Fitting an antibody to a UPF0033 domain

A cysteine sits in an exposed loop of this bacterial UPF0033 domain-containing protein, between a leucine and a proline. That loop, its neighbours and the nearby helices form the site for an antibody Fv. None of these antibodies has been made or assayed; structures and outcomes alike are computed.

Target: METLDLRGLLCPLTWARTKYALSRLKPGADLLVLVDHRPAVPDIRRNAEETGNEVVSSRETDPGVWEMVLRKG

Starting Fv: VH: QVQLVQSGAEVKETGESLNISCKVSGNSLTDYYFSWVRQMPGNGLEWMGRINPYSGYANYRPSFQGHVTISADKSTSTAYLQWRSLKASDTAMYYCARHIYIKYNRGYYYDVLDIWGQGTMVTVSS VL: EIVMTQSPLTLPVTPGAPASISCRSSQSLLLDNGITLLDWYLQKPGQSPQLLIYLVSNRFSGVPDRFSGSGSGTDFTLKISRVEAEDVGVYYCMQQFLNIDFGQGTRLEIK

Predicted structure:
Amino acid sequence: METLDLRGLLCPLTWARTKYALSRLKPGADLLVLVDHRPAVPDIRRNAEETGNEVVSSRETDPGVWEMVLRKG
Amino acid sequence: QVQLVQSGAEVKETGESLNISCKVSGNSLTDYYFSWVRQMPGNGLEWMGRINPYSGYANYRPSFQGHVTISADKSTSTAYLQWRSLKASDTAMYYCARHIYIKYNRGYYYDVLDIWGQGTMVTVSS
Amino acid sequence: EIVMTQSPLTLPVTPGAPASISCRSSQSLLLDNGITLLDWYLQKPGQSPQLLIYLVSNRFSGVPDRFSGSGSGTDFTLKISRVEAEDVGVYYCMQQFLNIDFGQGTRLEIK
């Protein structure tokens, strides 16, 4: 599973970097995304789903840090 | 109603340490990033770095990394800018500014610097 | 680091006349999703900076419609259709594509 660390980034770069990483994956492959910007979570979720990808899980692993698992559609 | 309140002006000598602060006043929103921006006398704006007070994660313009430390207290939504050893070239106005997301194009987010602190003047004599 | 170059650096304007400020970036600010990460700020005399324009052409809340932004890629323009006395200050373009860089500023003055 490929990991993308986006801590320190803001919108819309959090999605832009996620989109690029997803574009390089084969359908069914998973991507782990780390963000620490609270609005990035719903932004990535919406954009990922609108572009045919799945949000497998999303959890706050430390205060203010989210791990998102996305699946390439 | 929301304000960024910075600590007061400082007069220092080279080699001294300094810690200046930027606190959200009013109804605070958690997880916002705060940037520090330097303005040397007679010069333009220069971004130094930013921090999320809640996560504690900071990133720097490379030219400032190692010279300053950006830190935060997540319980008070306060960002700090710290020098271990001041130089005369640190004489400047220092602003903090809040990154806040806004919606554009009906459901996409973009971060802007919407609220700026009043500035902290730091004067360093040799 | 992205170098942001503004021209002119000082812009004297007669009240009521139009003004135009140029900003150029050393590399493209365009993301592959079609948005361009360029904002404009104003610092009035004795004040902290304030946001005017975001994403090239969008006026921030409370900004009068005499302000407009345009441009693409590396070349950007801020226009004021009719300059008023309250518009005096230093205008900065700012990129958010790679960290943050400001232009050197354009000081608008009333003649």

Numbering is sequential along each chain. Antibody residues are marked heavy or light, and unmarked residues are the target's. Each variant is built on and compared with the incumbent, the best design so far.

Q: Heavy Y109 rests on C11, P39 and D43, and light L31 on L13 and A16. What do heavy Y109->F and light L31->A do?

A: The pair is predicted to be neutral, so the incumbent stays. Phenylalanine keeps the same contacts, suggesting the hydroxyl is dispensable. Alanine only grazes A16, but light D32 moves against that residue.

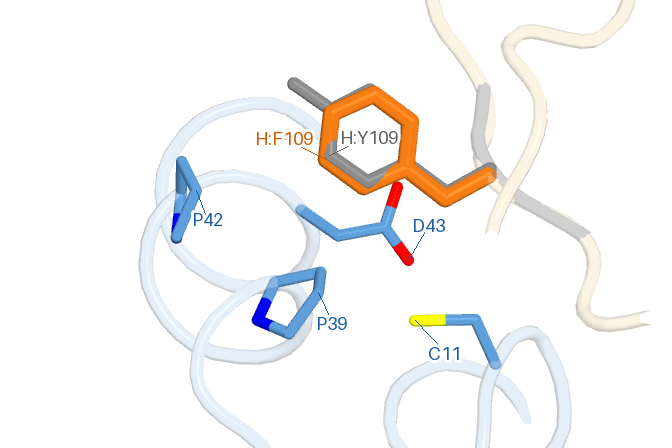
Heavy Y109->F beside C11, P39 and D43, with the old side chain gray, the new one orange and target residues blue. Each close-up shows one of several predicted models, with close polar atoms joined by dashes; the text follows the consensus of the predictions, so the two can differ.

Q: Heavy R50 hydrogen-bonds to the G8 backbone, heavy Y110 covers P12, and light L31 meets L13 and A16. How about heavy R50->I, heavy Y110->V and light L31->V?

A: This variant is predicted to be deleterious. Isoleucine cannot make the G8 bond, and light V31 hardly reaches the target. Those losses may outweigh a new salt bridge from light D32 to K19.

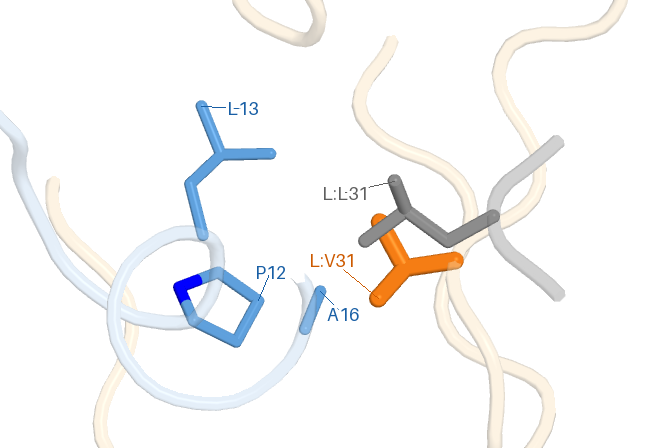
Light L31->V near P12, L13 and A16.

Q: Heavy Y33 hydrogen-bonds to G8 and D36, heavy Y54 lies on P63 and G64, and heavy Y57 on R7 and G8. What follows from heavy Y33->N, Y54->D and Y57->T?

A: The prediction is strongly deleterious. The pose shifts, heavy N33 keeps only the G8 bond, and heavy D54 loses contact. Small polar side chains probably cannot cover the surface these rings did.

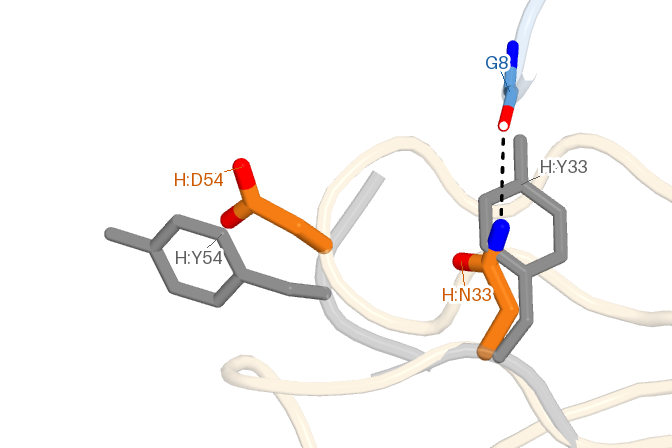
Heavy Y33->N and Y54->D near G8, with the old binder laid onto the new pose.

Q: Heavy D31 pairs with R38, heavy N52 bonds to the D36 backbone, and heavy D111 bonds to C11 and H37. What of heavy D31->A, N52->H and D111->S?

A: Together they are predicted to be deleterious. Histidine preserves the D36 bond, but the R38 salt bridge goes and serine merely leans on L10. Either polar loss could be responsible.

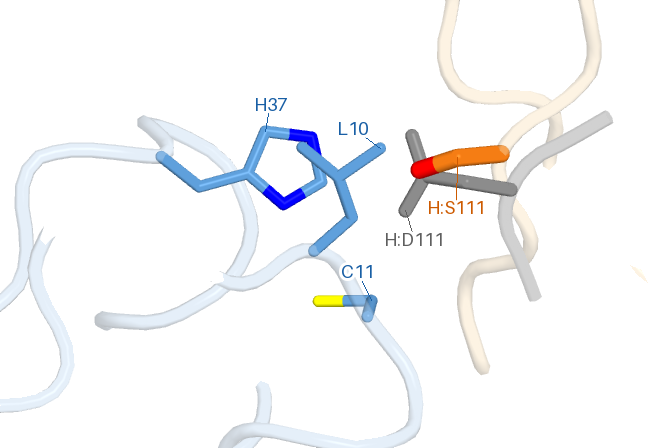
Heavy D111->S with L10, C11 and H37.

Q: Light N33 brushes W15 and K19, while light L98 has no lasting contact. What happens with light N33->D and L98->K?

A: The edits are predicted to be beneficial, and both enter the incumbent. Aspartate forms a salt bridge with K19, a plausible source of the gain. Lysine makes no steady contact here, though it may contribute.

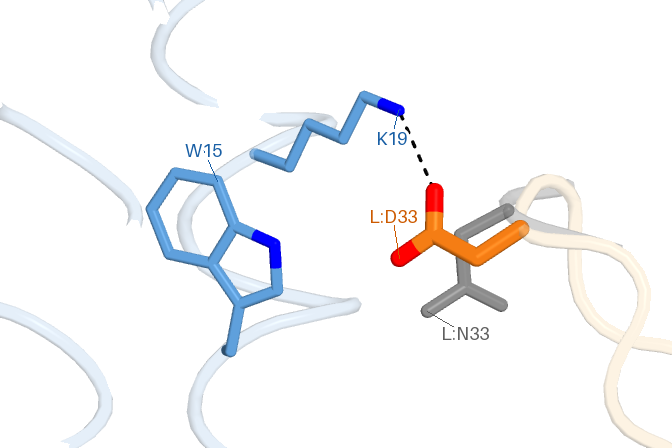
Light N33->D beside W15 and K19.

Q: Heavy Y110 sits on P12, and light F97 skims L13. Where do heavy Y110->E and light F97->I lead?

A: To a variant predicted to be deleterious. Both retain their contacts, but heavy Y109 stops packing on C11, P39 and D43. A charge against nonpolar proline may unsettle the heavy CDR3 loop.

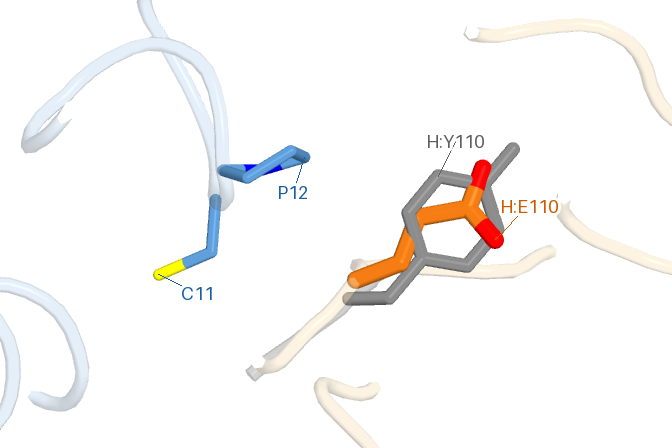
Heavy Y110->E next to C11 and P12.

Q: Heavy Y57 lies on R7 and G8, and heavy D111 bonds to C11 and H37. How do heavy Y57->F and D111->Y fare?

A: A deleterious effect is predicted. Phenylalanine keeps its contacts, whereas heavy Y111 packs without the aspartate's hydrogen bonds. Heavy Y33 also loses its hold on G8, perhaps crowded by the new ring.

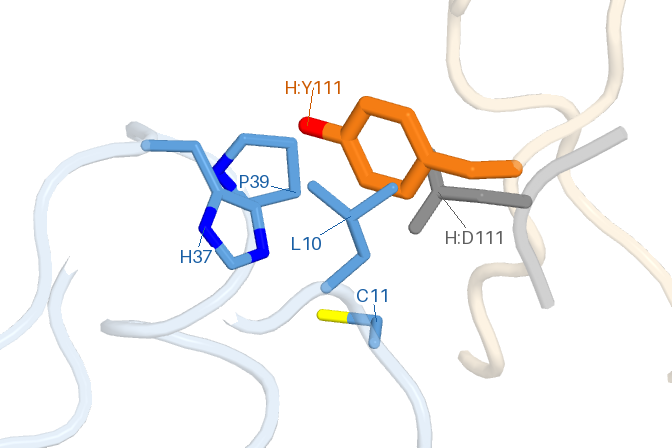
Heavy D111->Y among L10, C11, H37 and P39.

Q: Light I35 now only grazes P12, light Q96 grazes L13, and light V56 has no steady contact. What about light I35->M, V56->I and Q96->F?

A: This set is predicted to be beneficial and is carried forward. Methionine and phenylalanine both settle on P12, while isoleucine stays out of contact. Better nonpolar cover of the proline probably offsets the loss of light D33's bridge to K19.

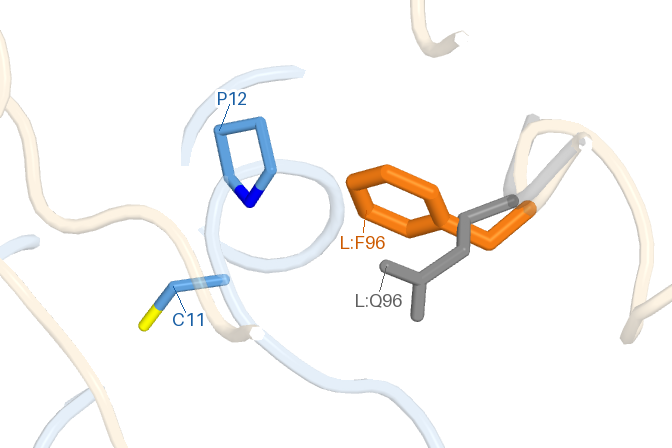
Light Q96->F by C11 and P12.

Q: Heavy Y33 spans G8, L10 and D36, and heavy Y109 spans C11, P39, D43 and R46. What comes of heavy Y33->D and Y109->Q?

A: They are predicted to be strongly deleterious. No reliable pose emerges, so new contacts cannot be read. Losing both rings, and potentially placing an acid beside D36, may explain it.

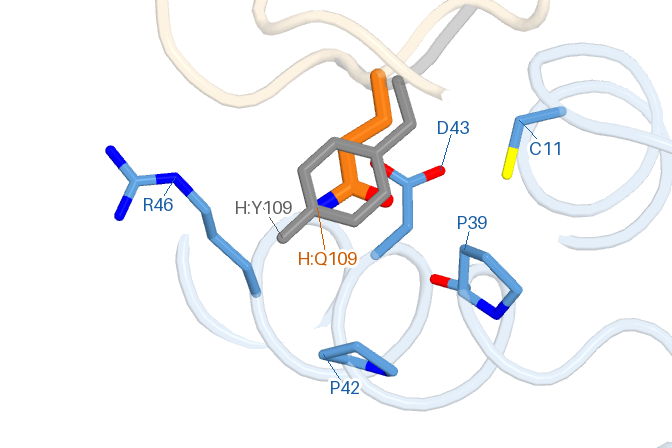
Heavy Y109->Q with C11, P39, D43 and R46.

Q: Heavy Y57 rests on R7 and G8, and light F97 lightly meets L13 and R17. What do heavy Y57->F and light F97->D bring?

A: The change is predicted to be beneficial, and the incumbent takes both edits. Aspartate forms a salt bridge with R17, and phenylalanine extends its packing to D36. Charge pairing is an appealing explanation, but either edit could contribute. The earlier setback with heavy Y57->F now looks more attributable to heavy D111->Y.

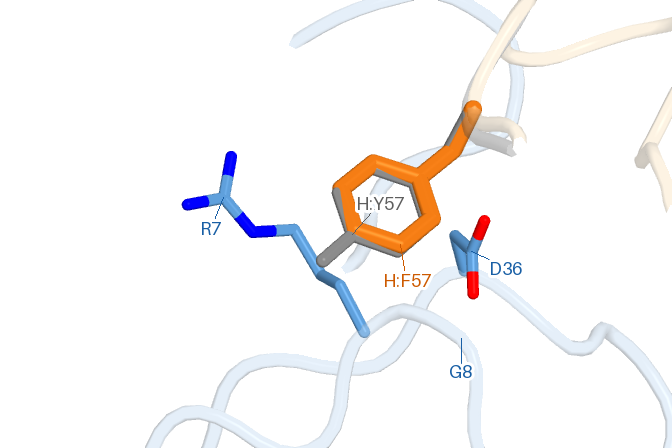
Heavy Y57->F against R7, G8 and D36.

Q: Heavy D31 now just brushes H37 and P39, and light L37 contacts P12 and L13. What is the effect of heavy D31->I and light L37->V?

A: It is predicted to be neutral, and neither edit is kept. Isoleucine finds no steady partner. Valine gives up L13, but light D97 moves against that leucine, possibly compensating.

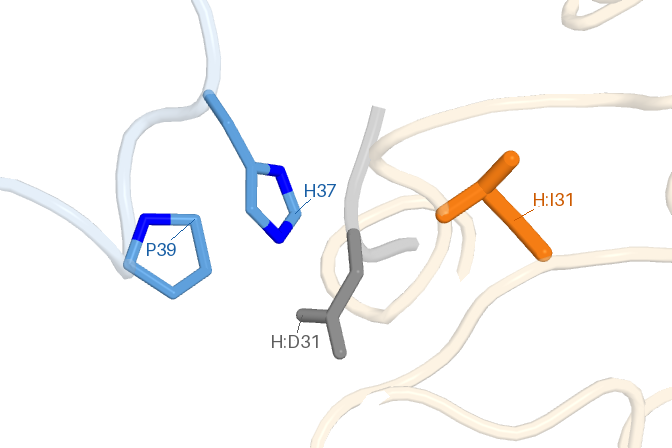
Heavy D31->I near H37 and P39.

Q: Heavy Y108 lies on P12, and heavy D111 bonds to C11 and H37. How do heavy Y108->D and D111->S work out?

A: The combination is predicted to be deleterious. Serine keeps the C11 bonds this time but loses H37. Heavy D108 leaves P12 to bond with R46 and N47, yet sits close to the like-charged D43. Heavy Y109 also loses its backbone bond to D43, so the new pairings seem to come at a price.

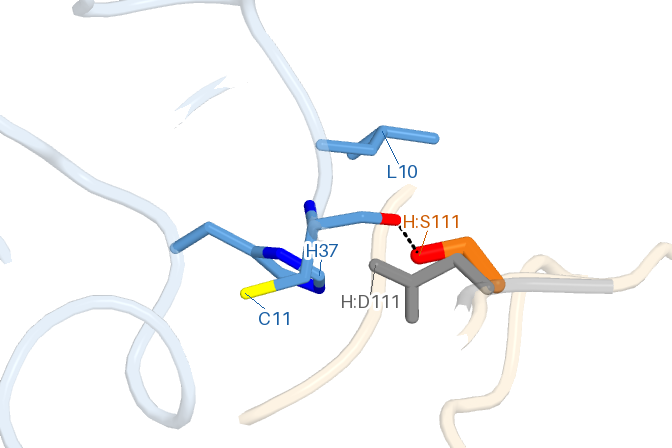
Heavy D111->S beside L10, C11 and H37.

Q: Heavy N59 skims G8, heavy Y110 covers P12, and heavy D111 holds C11 and H37. What if we make heavy N59->Y, Y110->M and D111->G?

A: The result is predicted to be strongly deleterious. Tyrosine still only skims G8, glycine scarcely meets C11, and methionine takes over the backbone bond to it. Heavy G107 loses its bonds to R46 and N47, suggesting the loop has rearranged unfavorably.

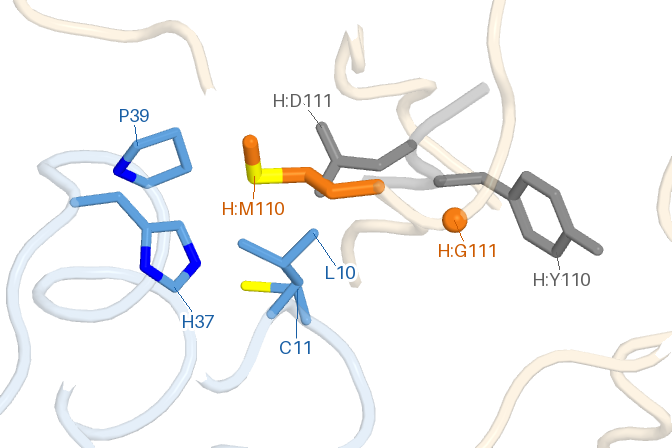
Heavy Y110->M and D111->G near L10, C11, H37 and P39, with the old binder laid onto the new pose.

Q: Heavy Y109 packs against C11, P39 and D43, and light D97 pairs with R17. What happens on making heavy Y109->A and light D97->G?

A: Both together are predicted to be strongly deleterious. Alanine keeps the backbone bond to D43 but cannot reach P39, and glycine forfeits the salt bridge. Each loss probably matters.

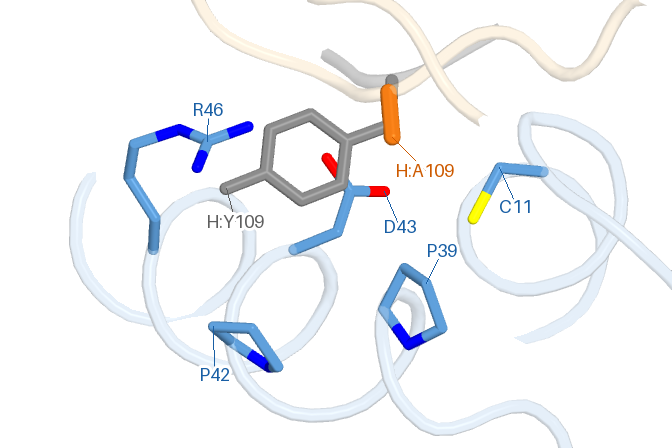
Heavy Y109->A with C11, P39, D43 and R46.

Q: Heavy Y32 has no steady contact, while heavy Y109 meets C11, P39 and D43. What do heavy Y32->F and Y109->D do?

A: A strongly deleterious effect is predicted. Phenylalanine remains out of contact, making aspartate the likelier cause. It gains a salt bridge to R46 but abandons P39 and brings negative charge next to D43.

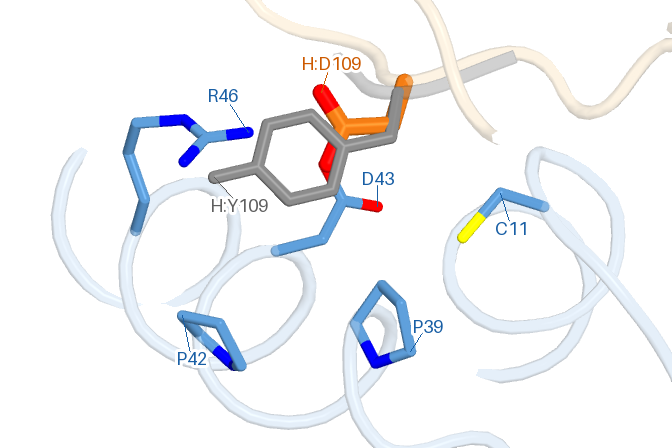
Heavy Y109->D among C11, P39, D43 and R46.

The best design overall, predicted to be far better than the start and with a confidently modelled interface, carries heavy Y57->F and light N33->D, I35->M, V56->I, Q96->F, F97->D and L98->K.

Final Fv: VH: QVQLVQSGAEVKETGESLNISCKVSGNSLTDYYFSWVRQMPGNGLEWMGRINPYSGFANYRPSFQGHVTISADKSTSTAYLQWRSLKASDTAMYYCARHIYIKYNRGYYYDVLDIWGQGTMVTVSS VL: EIVMTQSPLTLPVTPGAPASISCRSSQSLLLDDGMTLLDWYLQKPGQSPQLLIYLISNRFSGVPDRFSGSGSGTDFTLKISRVEAEDVGVYYCMQFDKNIDFGQGTRLEIK

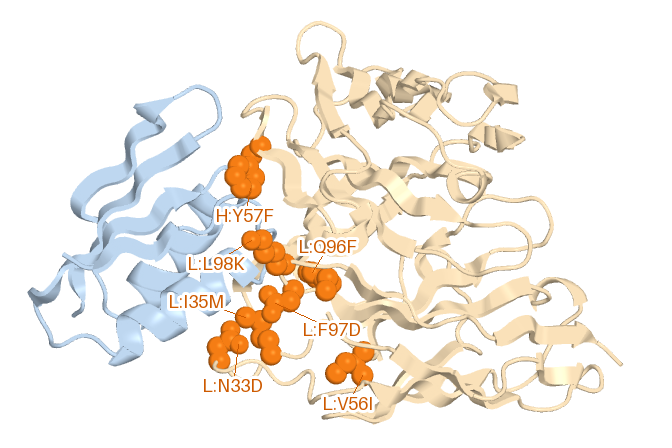
The final complex, with the target pale blue, the binder pale orange and side chains that differ from the start as orange spheres.

What does this target want? Edits always came in groups, so single positions are inferences. The predictions favor a heavy chain that grips the cysteine loop: tyrosine at heavy 33 for G8 and D36, arginine at heavy 50 for the G8 backbone, and aspartate at heavy 111 for C11 and H37. They favor aromatic rings at heavy 109 against P39, at heavy 110 over P12, and at heavy 57 along R7 and G8.

On the light chain, they favor sizeable nonpolar side chains at 35 and 96 around P12, and an acid at 97 facing R17. An acid at light 33 also appears welcome, though its K19 bridge does not persist. They disfavor replacing heavy D111, trading the central rings for small or polar residues, and reaching for R46 with an acid that lands beside D43.